The target was a YlxR domain-containing protein from Actinomycetes, possibly a single domain of it, with the sequence: MTSSGSGTAPTPERTCVGCRTRASKGELLRLVLDGDMVRPDPRGNRPGRGAYIHFDLRCLQAAERRRAWSRAFRESRRVDASPVADHLAALGRV

The starting antibody Fv, numbered sequentially along each chain, was: VH: QVQLVQSGAEVKKPGSSVKVSCKASGGTFTDSWTHWVRQAPGQGLEWIGRIYPEKGNTNYNQKFKGRATITADKSTSTAYMELSSLRSEDTAVYYCARESELEGYGLAYWGQGTLVTVSS VL: QIQLTQSPSSLSASVGDRVTITCSASSSIEDLYWYQQKPGKAPKAWIYYNDKLESGVPSRFSGSGSGTDYTLTISSLQPEDFATYYCQQDDYTPGTFGGGTKVEIK

Backbone model:
């Protein structure tokens, strides 16, 4: 798996909202708030504030336990991150 | 309403160590990065490192790796920076600074600074 | 490591002047931050995400830029704006600051 794309230019670091460690953006899934939904933005091209998470359900579980979405997006209303769970699950079955 | 209160000024001899504290109040201590930045007299700002208190993970400026140790005590909401093998060029004001809980807003909260003077 | 070069290192200006401060990065970054520092005080967060003003920052301040070249502009300098301004990046560890630009009374 592979390093061919990531080795040409460094990318900025971001903090995973789940485990709170720094990693290159290329190692993380960008997330955006779209209405009441937290949606994956794997191409990094959707407008709005981005949050970042590892491609790892344990990081998603940690973020949910910490109620990270309201802090990451400054949103007091209930948001639904099921699209992120679906995306991670689909990747695990490929 | 986050407030960061640092320990008082210190005068140290070359070769010794100093440990500066930074107590947070008025917000969550564990949910954001705490950074240490210094400023020598008449000079600019220099980044030392950071800690995420909940996890204890750190990153350091390589210039200070081996001499700087950053720690946190969650029970007292206090971060610490220890600098060893002090030299006269380590004379500076040492600041703690804390990010907001949201990444990308920079260093939102700053302590008042701690003057460390290194002289023989 | 990203080197940030601020220019000028100092400037003298009169109340009412338009002031422009530059910050050049040694390689491309995405997010640049600005801080204001008055003598004897800690820095204050001033501008984030290149061009967003922190709460309480007067609208005469603006930021712009992308990639390697960034600016902070004060459209009509006021007495309380005499200070030193620092740029900062944290896209890459170690985080780095520019050398500062001191804005003084002419």
């Amino acid at each position: 798996m592979t390093s061919s794309g990531s080795g040409t230019a460094p990318t900025p670091e971001r903090t995973c909202v789940g485990c709170r460690t720094r990693a290159s953006k290329g190692e993380l899934l960008r997330l955006v708030l779209d209405g009441d939904m937290v949606r994956p933005d794997p191409r990094g091209n959707r407008p709005g504030r981005g949050a970042y998470i590892h491609f790892d359900l344990r990081c998603l579980q940690a973020a949910e336990r910490r109620r990270a979405w309201s802090r990451a997006f400054r949103e007091s209303r209930r948001v639904d991150a099921s699209p992120v769970a679906d995306h991670l699950a689909a990747l695990g079955r490929v | 309403q986050v407030q960061l209160v640092q320990s008082g000024a210190e005068v140290k001899k070359p070769g010794s160590s100093v440990k500066v504290s930074c107590k947070a109040s008025g917000g969550t201590f564990t949910d954001s990065w705490t950074h240490w930045v210094r400023q020598a007299p008449g000079q600019g700002l220099e980044w030392i490192g950071r800690i995420y208190p909940e996890k204890g993970n750190t990153n350091y400026n390589q210039k200070f790796k081996g001499r700087a140790t950053i720690t946190a005590d969650k029970s007292t909401s206090t971060a610490y920076m220890e600098l060893s093998s002090l030299r006269s060029e380590d004379t500076a004001v040492y600041y703690c600074a804390r990010e907001s809980e949201l990444e990308g807003y920079g260093l939102a909260y700053w302590g008042q600074g701690t003057l460390v003077t290194v002289s023989s | 490591q990203i080197q940030l070069t601020q220019s000028p290192s100092s400037l003298s200006a009169s109340v009412g002047d338009r002031v422009t401060i530059t910050c050049s990065a040694s390689s491309s970054i995405e997010d640049l931050y600005w801080y204001q520092q008055k003598p004897g005080k800690a820095p204050k967060a001033w501008i984030y995400y290149n061009d967003k003003l922190e709460s309480g920052v007067p609208s005469r301040f603006s930021g712009s830029g992308s990639g390697t070249d960034y600016t902070l502009t004060i459209s009509s300098l006021q007495p309380e704006d005499f200070a030193t301004y620092y740029c900062q990046q944290d896209d890459y560890t170690p985080g780095t600051f520019g050398g500062g630009t001191k804005v003084e009374i002419k």

All structures and binding effects described here were computed predictions, not measurements.

Modeling suggested that, upon VL D91S, the binder lost much of its affinity for the target. In CDR-L3, VL Asp91 had rested against target Pro12, shared a backbone hydrogen bond with Glu13 and formed a salt bridge with Arg14. The variant could not be placed reliably on the target, plausibly because serine lacked the charge to pair with arginine.

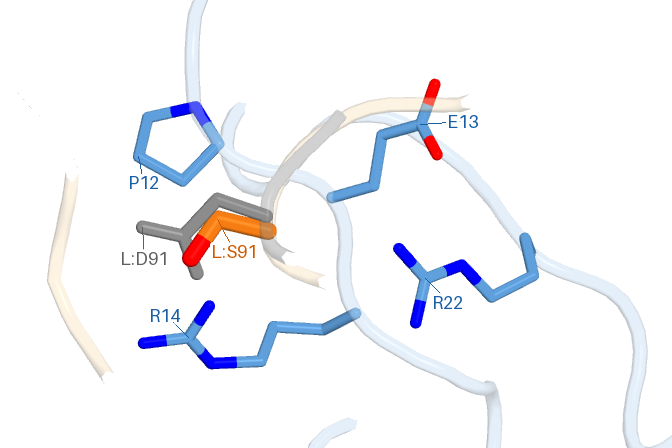
VL D91S is shown with the old side chain in gray, the new in orange, and target Pro12, Glu13, Arg14 and Arg22 in blue. Dashes in these pictures mark polar contacts in a single prediction; the text goes by what most predictions agree on, which may be fewer bonds.

The binder was next changed by VH D31E+Y52Q+L102Y and VL Y92F, and the predicted result was enhanced binding. The longer VH Glu31 kept the salt bridge to target Arg66 and also reached Arg71 and the Arg20 backbone. VH Gln52 and VL Phe92 retained packing but lost the tyrosines' hydrogen bonds, while VH Tyr102 lay against target Arg71 and Arg74. Wider charge pairing may have helped, although no mutation was isolated. This variant became the parent sequence.

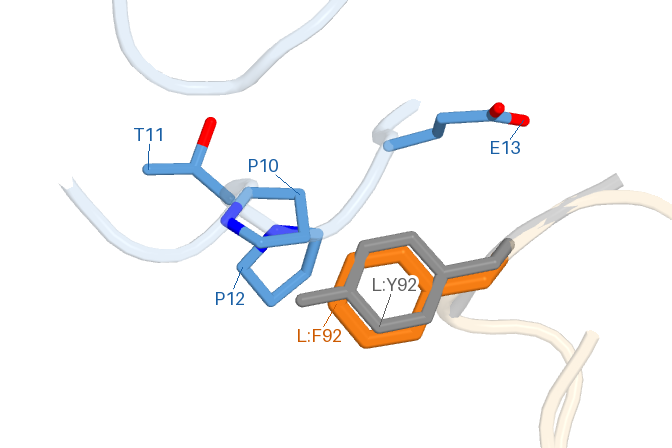
VL Y92F is shown beside target Pro10, Thr11, Pro12 and Glu13.

The variant combining VH R50H+E54D with VL E30Y+T93V was predicted to be strongly affinity-lowering and yielded no dependable complex. In the parent sequence, VH Arg50 and VL Thr93 had engaged target Glu13, VH Glu54 had paired with target Arg66, and VL Glu30 with target Arg14 and Lys25. Disturbing these polar interactions together probably explained the loss.

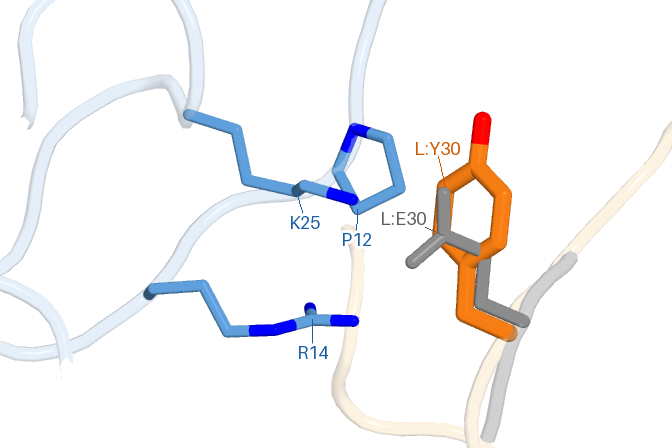
VL E30Y is overlaid on the parent pose near target Pro12, Arg14 and Lys25.

After VH W33S+R50K and VL Y49H+D91S, the binder was expected to bind far more loosely, and its position was uncertain. The mutations removed the VH Trp33 ring from target Thr21 and Arg22 and altered the partners of target Glu13 and Arg49. Because VL D91S had been damaging alone, the cost of the others could not be judged.

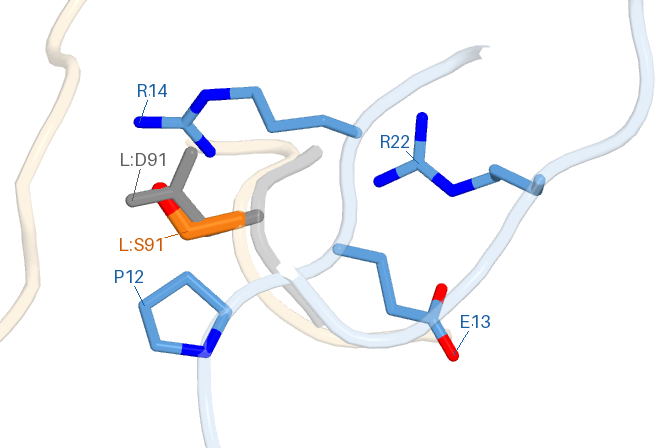
VL D91S is drawn with target Pro12, Glu13, Arg14 and Arg22.

Modeling indicated that VL E30S alone cost the binder affinity. VL Glu30, in CDR-L1, had touched target Pro12 and formed salt bridges with Arg14 and Lys25. No trustworthy structure emerged, but a short, neutral serine presumably could not hold these basic residues.

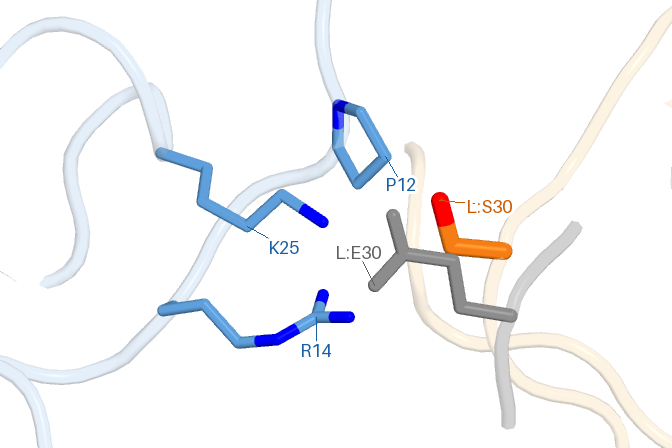
VL E30S appears beside target Pro12, Arg14 and Lys25.

When the binder was changed by VL D91Y, severe impairment of predicted binding followed, again without a well-defined complex. A large aromatic residue thus fared as poorly as serine, suggesting that the shared defect was loss of the carboxylate facing target Arg14.

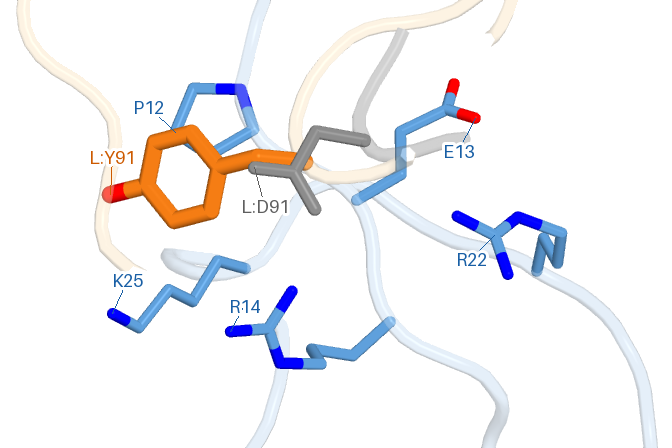
VL D91Y is shown among target Pro12, Glu13, Arg14, Arg22 and Lys25.

Variant VH E103P was computed to be affinity-enhancing and was carried forward. In CDR-H3, VH Glu103 had contacted target Val17 and Ala72 and paired with Arg20, whereas proline sat against Thr15 and Val17. Elsewhere, VH Tyr105 gained a hydrogen bond to the target Ala72 backbone, and VL Glu54 a salt bridge to target Arg74. By restricting the backbone, proline may have favored a loop shape that outweighed the lost charge pair.

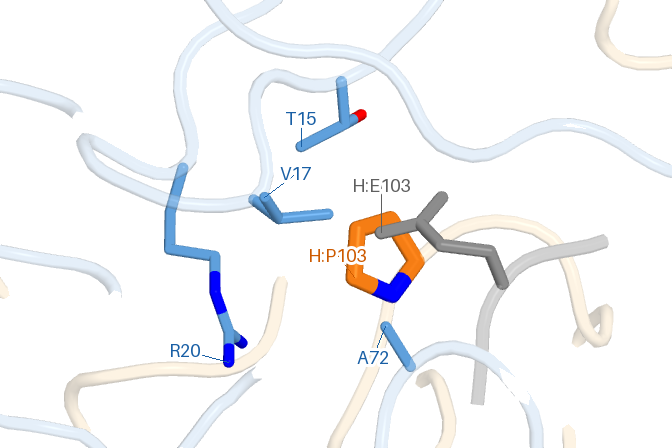
VH E103P is drawn with target Thr15, Val17, Arg20 and Ala72.

After VH S32Y, the binder was predicted to bind much as before, and the parent sequence was kept. Serine had made no persistent contact, whereas tyrosine hydrogen-bonded to target Arg71. Rearranged CDR-H3 contacts, including loss of the bond from VH Tyr105 to target Ala72, may have offset this gain.

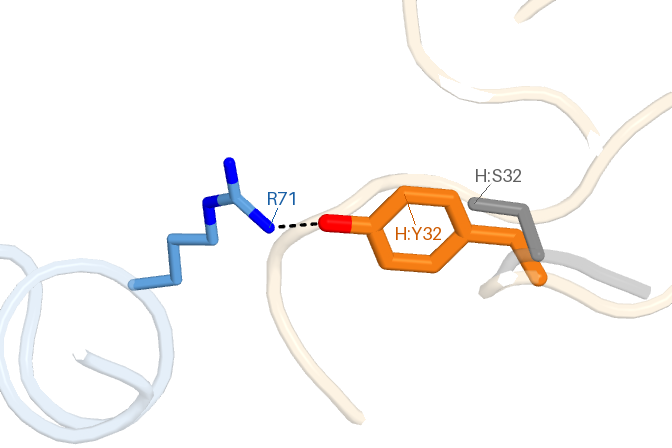
VH S32Y appears beside target Arg71.

Modeling suggested that, upon VH S32Y+K55I+Y105S and VL E54Q, the binder gained affinity, and this variant became the parent sequence. VH Tyr32 again bonded to target Arg71, and VH Ile55 replaced lysine against target Thr21. VH Ser105 only grazed target Arg74, VL Gln54 lost its salt bridge to that residue, and VH Glu54 no longer paired with target Arg66. Removing a lysine near an arginine-rich surface may have helped, but the contacts did not clearly explain the gain.

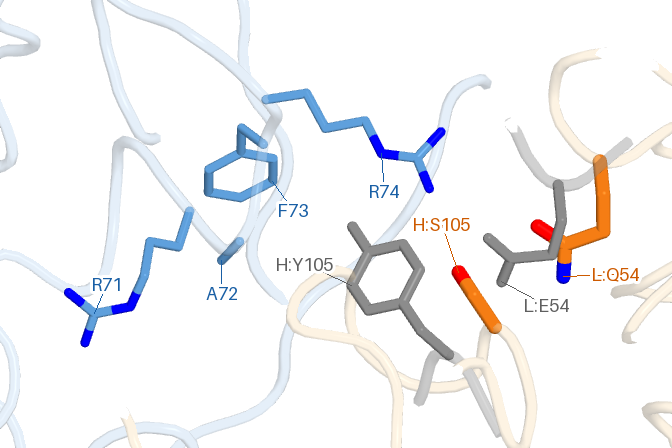
VH Y105S and VL E54Q are shown with target Arg71, Ala72, Phe73 and Arg74.

The binder was then changed by VH Y102L+P103E and VL E30S+D90M, which greatly impaired computed binding. VH Leu102 kept contact with target Arg49 but left Ala72, Phe73 and Arg74, and VH Glu103 turned toward target Arg14 and Thr15. VL Ser30 lost the salt bridges to target Arg14 and Lys25, while VL Met90 held target Arg22 only through a backbone hydrogen bond. Lost charge pairing and an altered CDR-H3 could both have contributed.

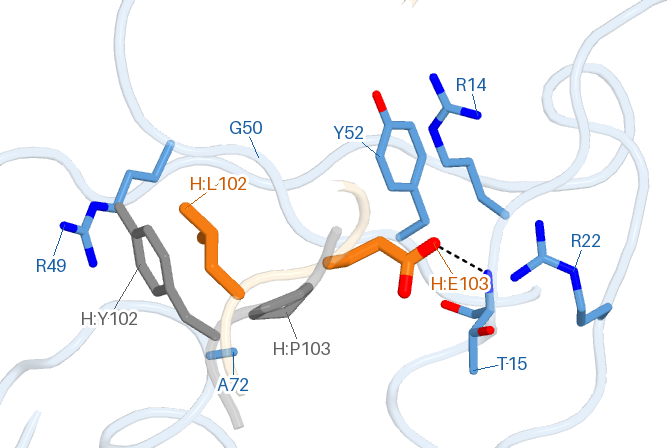
VH Y102L+P103E is drawn with target residues including Arg14, Thr15, Arg49 and Ala72.

The variant combining VH I55F+Y102L with VL F92Y+G95A was predicted to be affinity-preserving and was not adopted. VH Phe55 lost the packing against target Thr21, and VH Leu102 still contacted target Arg49 and Arg74. VL Tyr92 added a hydrogen bond to the target Pro10 backbone, while VL Ala95 made no lasting contact. The individual effects were presumably small or compensating.

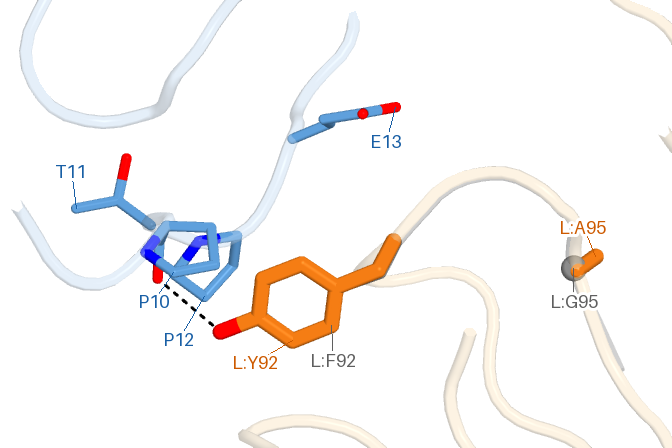
VL F92Y+G95A appears near target Pro10, Thr11, Pro12 and Glu13.

After VH W33E, the binder was expected to bind more loosely. Tryptophan in CDR-H1 had lain against target Arg22 and hydrogen-bonded to the Arg20 backbone. Glutamate formed a salt bridge with Arg22 instead, which apparently could not replace the broad face and hydrogen-bond donor of the indole ring.

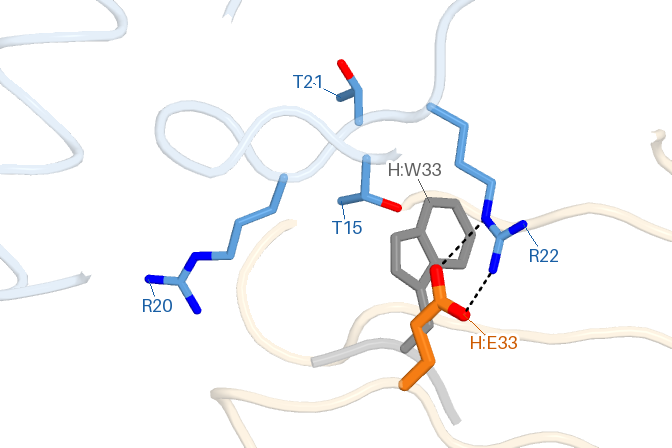
VH W33E is shown with target Thr15, Arg20, Thr21 and Arg22.

Modeling indicated that, upon VH S105R, the binder lost affinity. Serine had scarcely reached target Arg74, whereas arginine pressed against it. Repulsion between the neighboring positive charges probably outweighed the added packing.

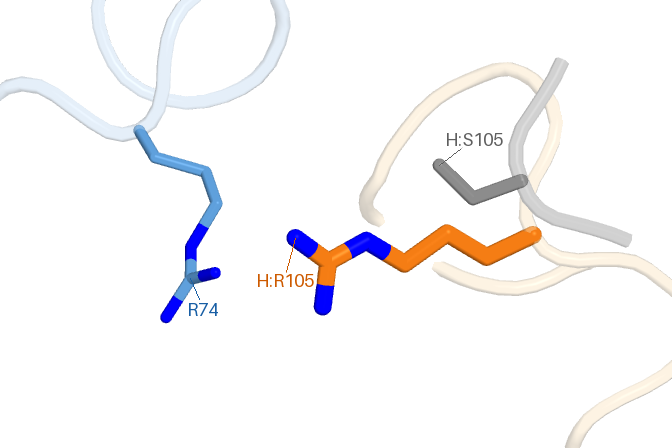
VH S105R is drawn beside target Arg74.

Changing the binder by VL Q54H had no net effect on predicted binding, and glutamine was retained. Neither residue at this CDR-L2 position engaged the target consistently, which probably accounted for the tolerance.

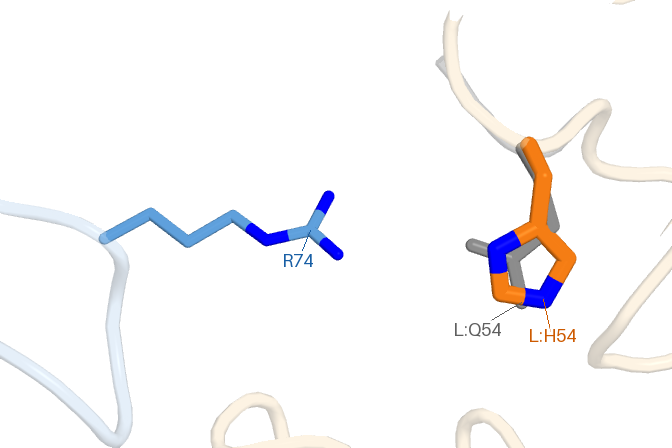
VL Q54H appears with target Arg74.

The variant combining VH E31Q+Y32E with VL D31Q+D91F was computed to be strongly affinity-lowering, with no reliable binding geometry. It neutralized VH Glu31, which had paired with target Arg20, Arg66 and Arg71, and removed the VL Asp31 and Asp91 carboxylates from target Arg14. The new acid replacing VH Tyr32 evidently did not compensate, and the mutation of VL Asp91 alone might have sufficed for the loss.

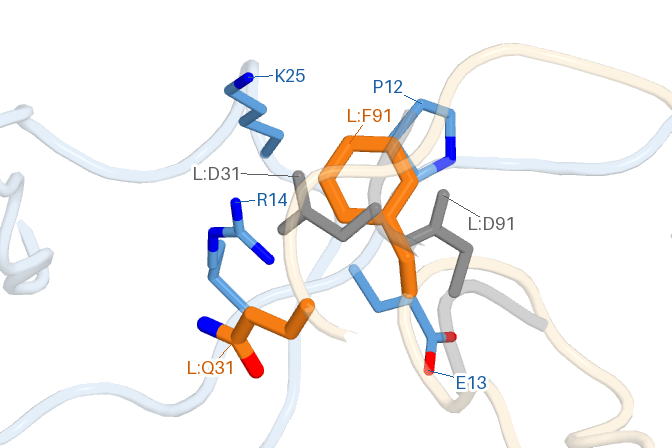
VL D31Q+D91F is shown with target Pro12, Glu13, Arg14 and Lys25.

After VL Y49Q, the binder was predicted to bind more tightly, and the mutation entered the parent sequence. In CDR-L2, VL Tyr49 had leaned on target Arg49, whereas glutamine made no stable contact. This loss did not itself explain the gain, although removing the ring may have let the arginine settle among other partners.

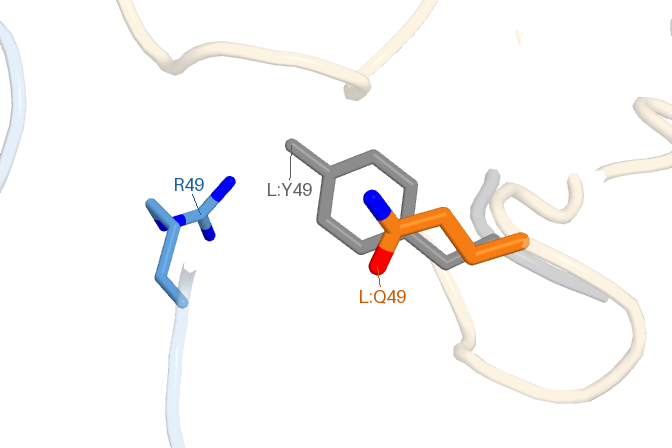
VL Y49Q is drawn beside target Arg49.

Modeling suggested that, upon VH N57D+Y102F and VL D31L+D91N, affinity fell sharply. The VH mutations left their contacts essentially unchanged. VL Leu31 still touched target Arg14, and VL Asn91 preserved the contacts with target Pro12 and Glu13, but neither formed a salt bridge. The result pointed to charge around target Arg14 as the likely requirement, though it isolated neither mutation.

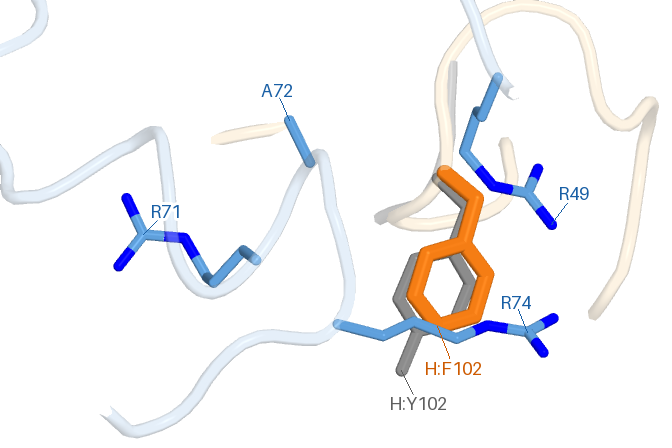
VH Y102F appears among target Arg49, Arg71, Ala72 and Arg74.

The binder was changed by VL F92Y with no net effect on computed binding, so phenylalanine was kept. Both rings lay along target Pro10, Thr11 and Pro12. The tyrosine hydroxyl added a hydrogen bond to the Pro10 backbone, which perhaps only replaced one made with water.

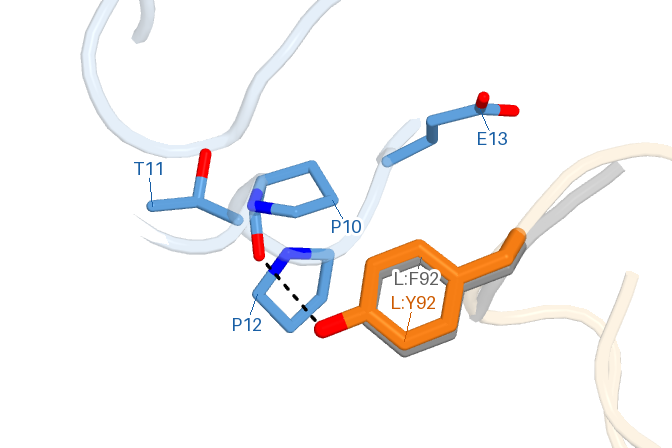
VL F92Y is shown along target Pro10, Thr11, Pro12 and Glu13.

The best design overall carried VH D31E+S32Y+Y52Q+K55I+L102Y+E103P+Y105S and VL Y49Q+E54Q+Y92F. It had a confidently modeled interface and was predicted to bind far better than the starting Fv. Its sequence was: VH: QVQLVQSGAEVKKPGSSVKVSCKASGGTFTEYWTHWVRQAPGQGLEWIGRIQPEIGNTNYNQKFKGRATITADKSTSTAYMELSSLRSEDTAVYYCARESEYPGSGLAYWGQGTLVTVSS VL: QIQLTQSPSSLSASVGDRVTITCSASSSIEDLYWYQQKPGKAPKAWIYQNDKLQSGVPSRFSGSGSGTDYTLTISSLQPEDFATYYCQQDDFTPGTFGGGTKVEIK

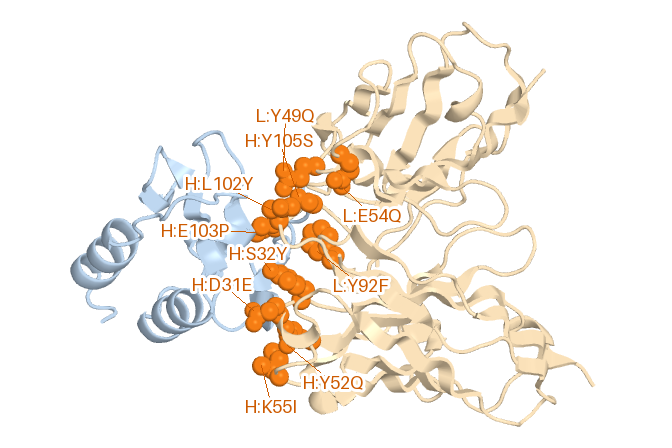
The final complex is shown with the target in pale blue, the binder in pale orange and the mutated side chains as orange spheres.

Taken together, the predictions favored a binder that met this arginine-rich target with well-placed acids. The clearest preference was for VL Glu30, Asp31 and Asp91 around target Arg14, with single mutations supporting the importance of VL Glu30 and especially VL Asp91. VL Asp90 paired with target Arg22, and VH Glu31 with target Arg20, Arg66 and Arg71, while VH Arg50 and VL Thr93 held target Glu13, although these positions were varied only in combination.

The models also favored tryptophan at VH 33 against target Arg22, proline at VH 103, and either phenylalanine or tyrosine at VL 92 along target Pro10 to Pro12. Near target Arg49 and Arg74, the preferred arrangement combined a bulky side chain at VH 102, a small neutral one at VH 105 and glutamine rather than tyrosine at VL 49. The changes to avoid, according to the predictions, were neutralizing the VL acidic cluster, placing a positive charge beside target Arg74, and trading the packing of VH Trp33 for another salt bridge.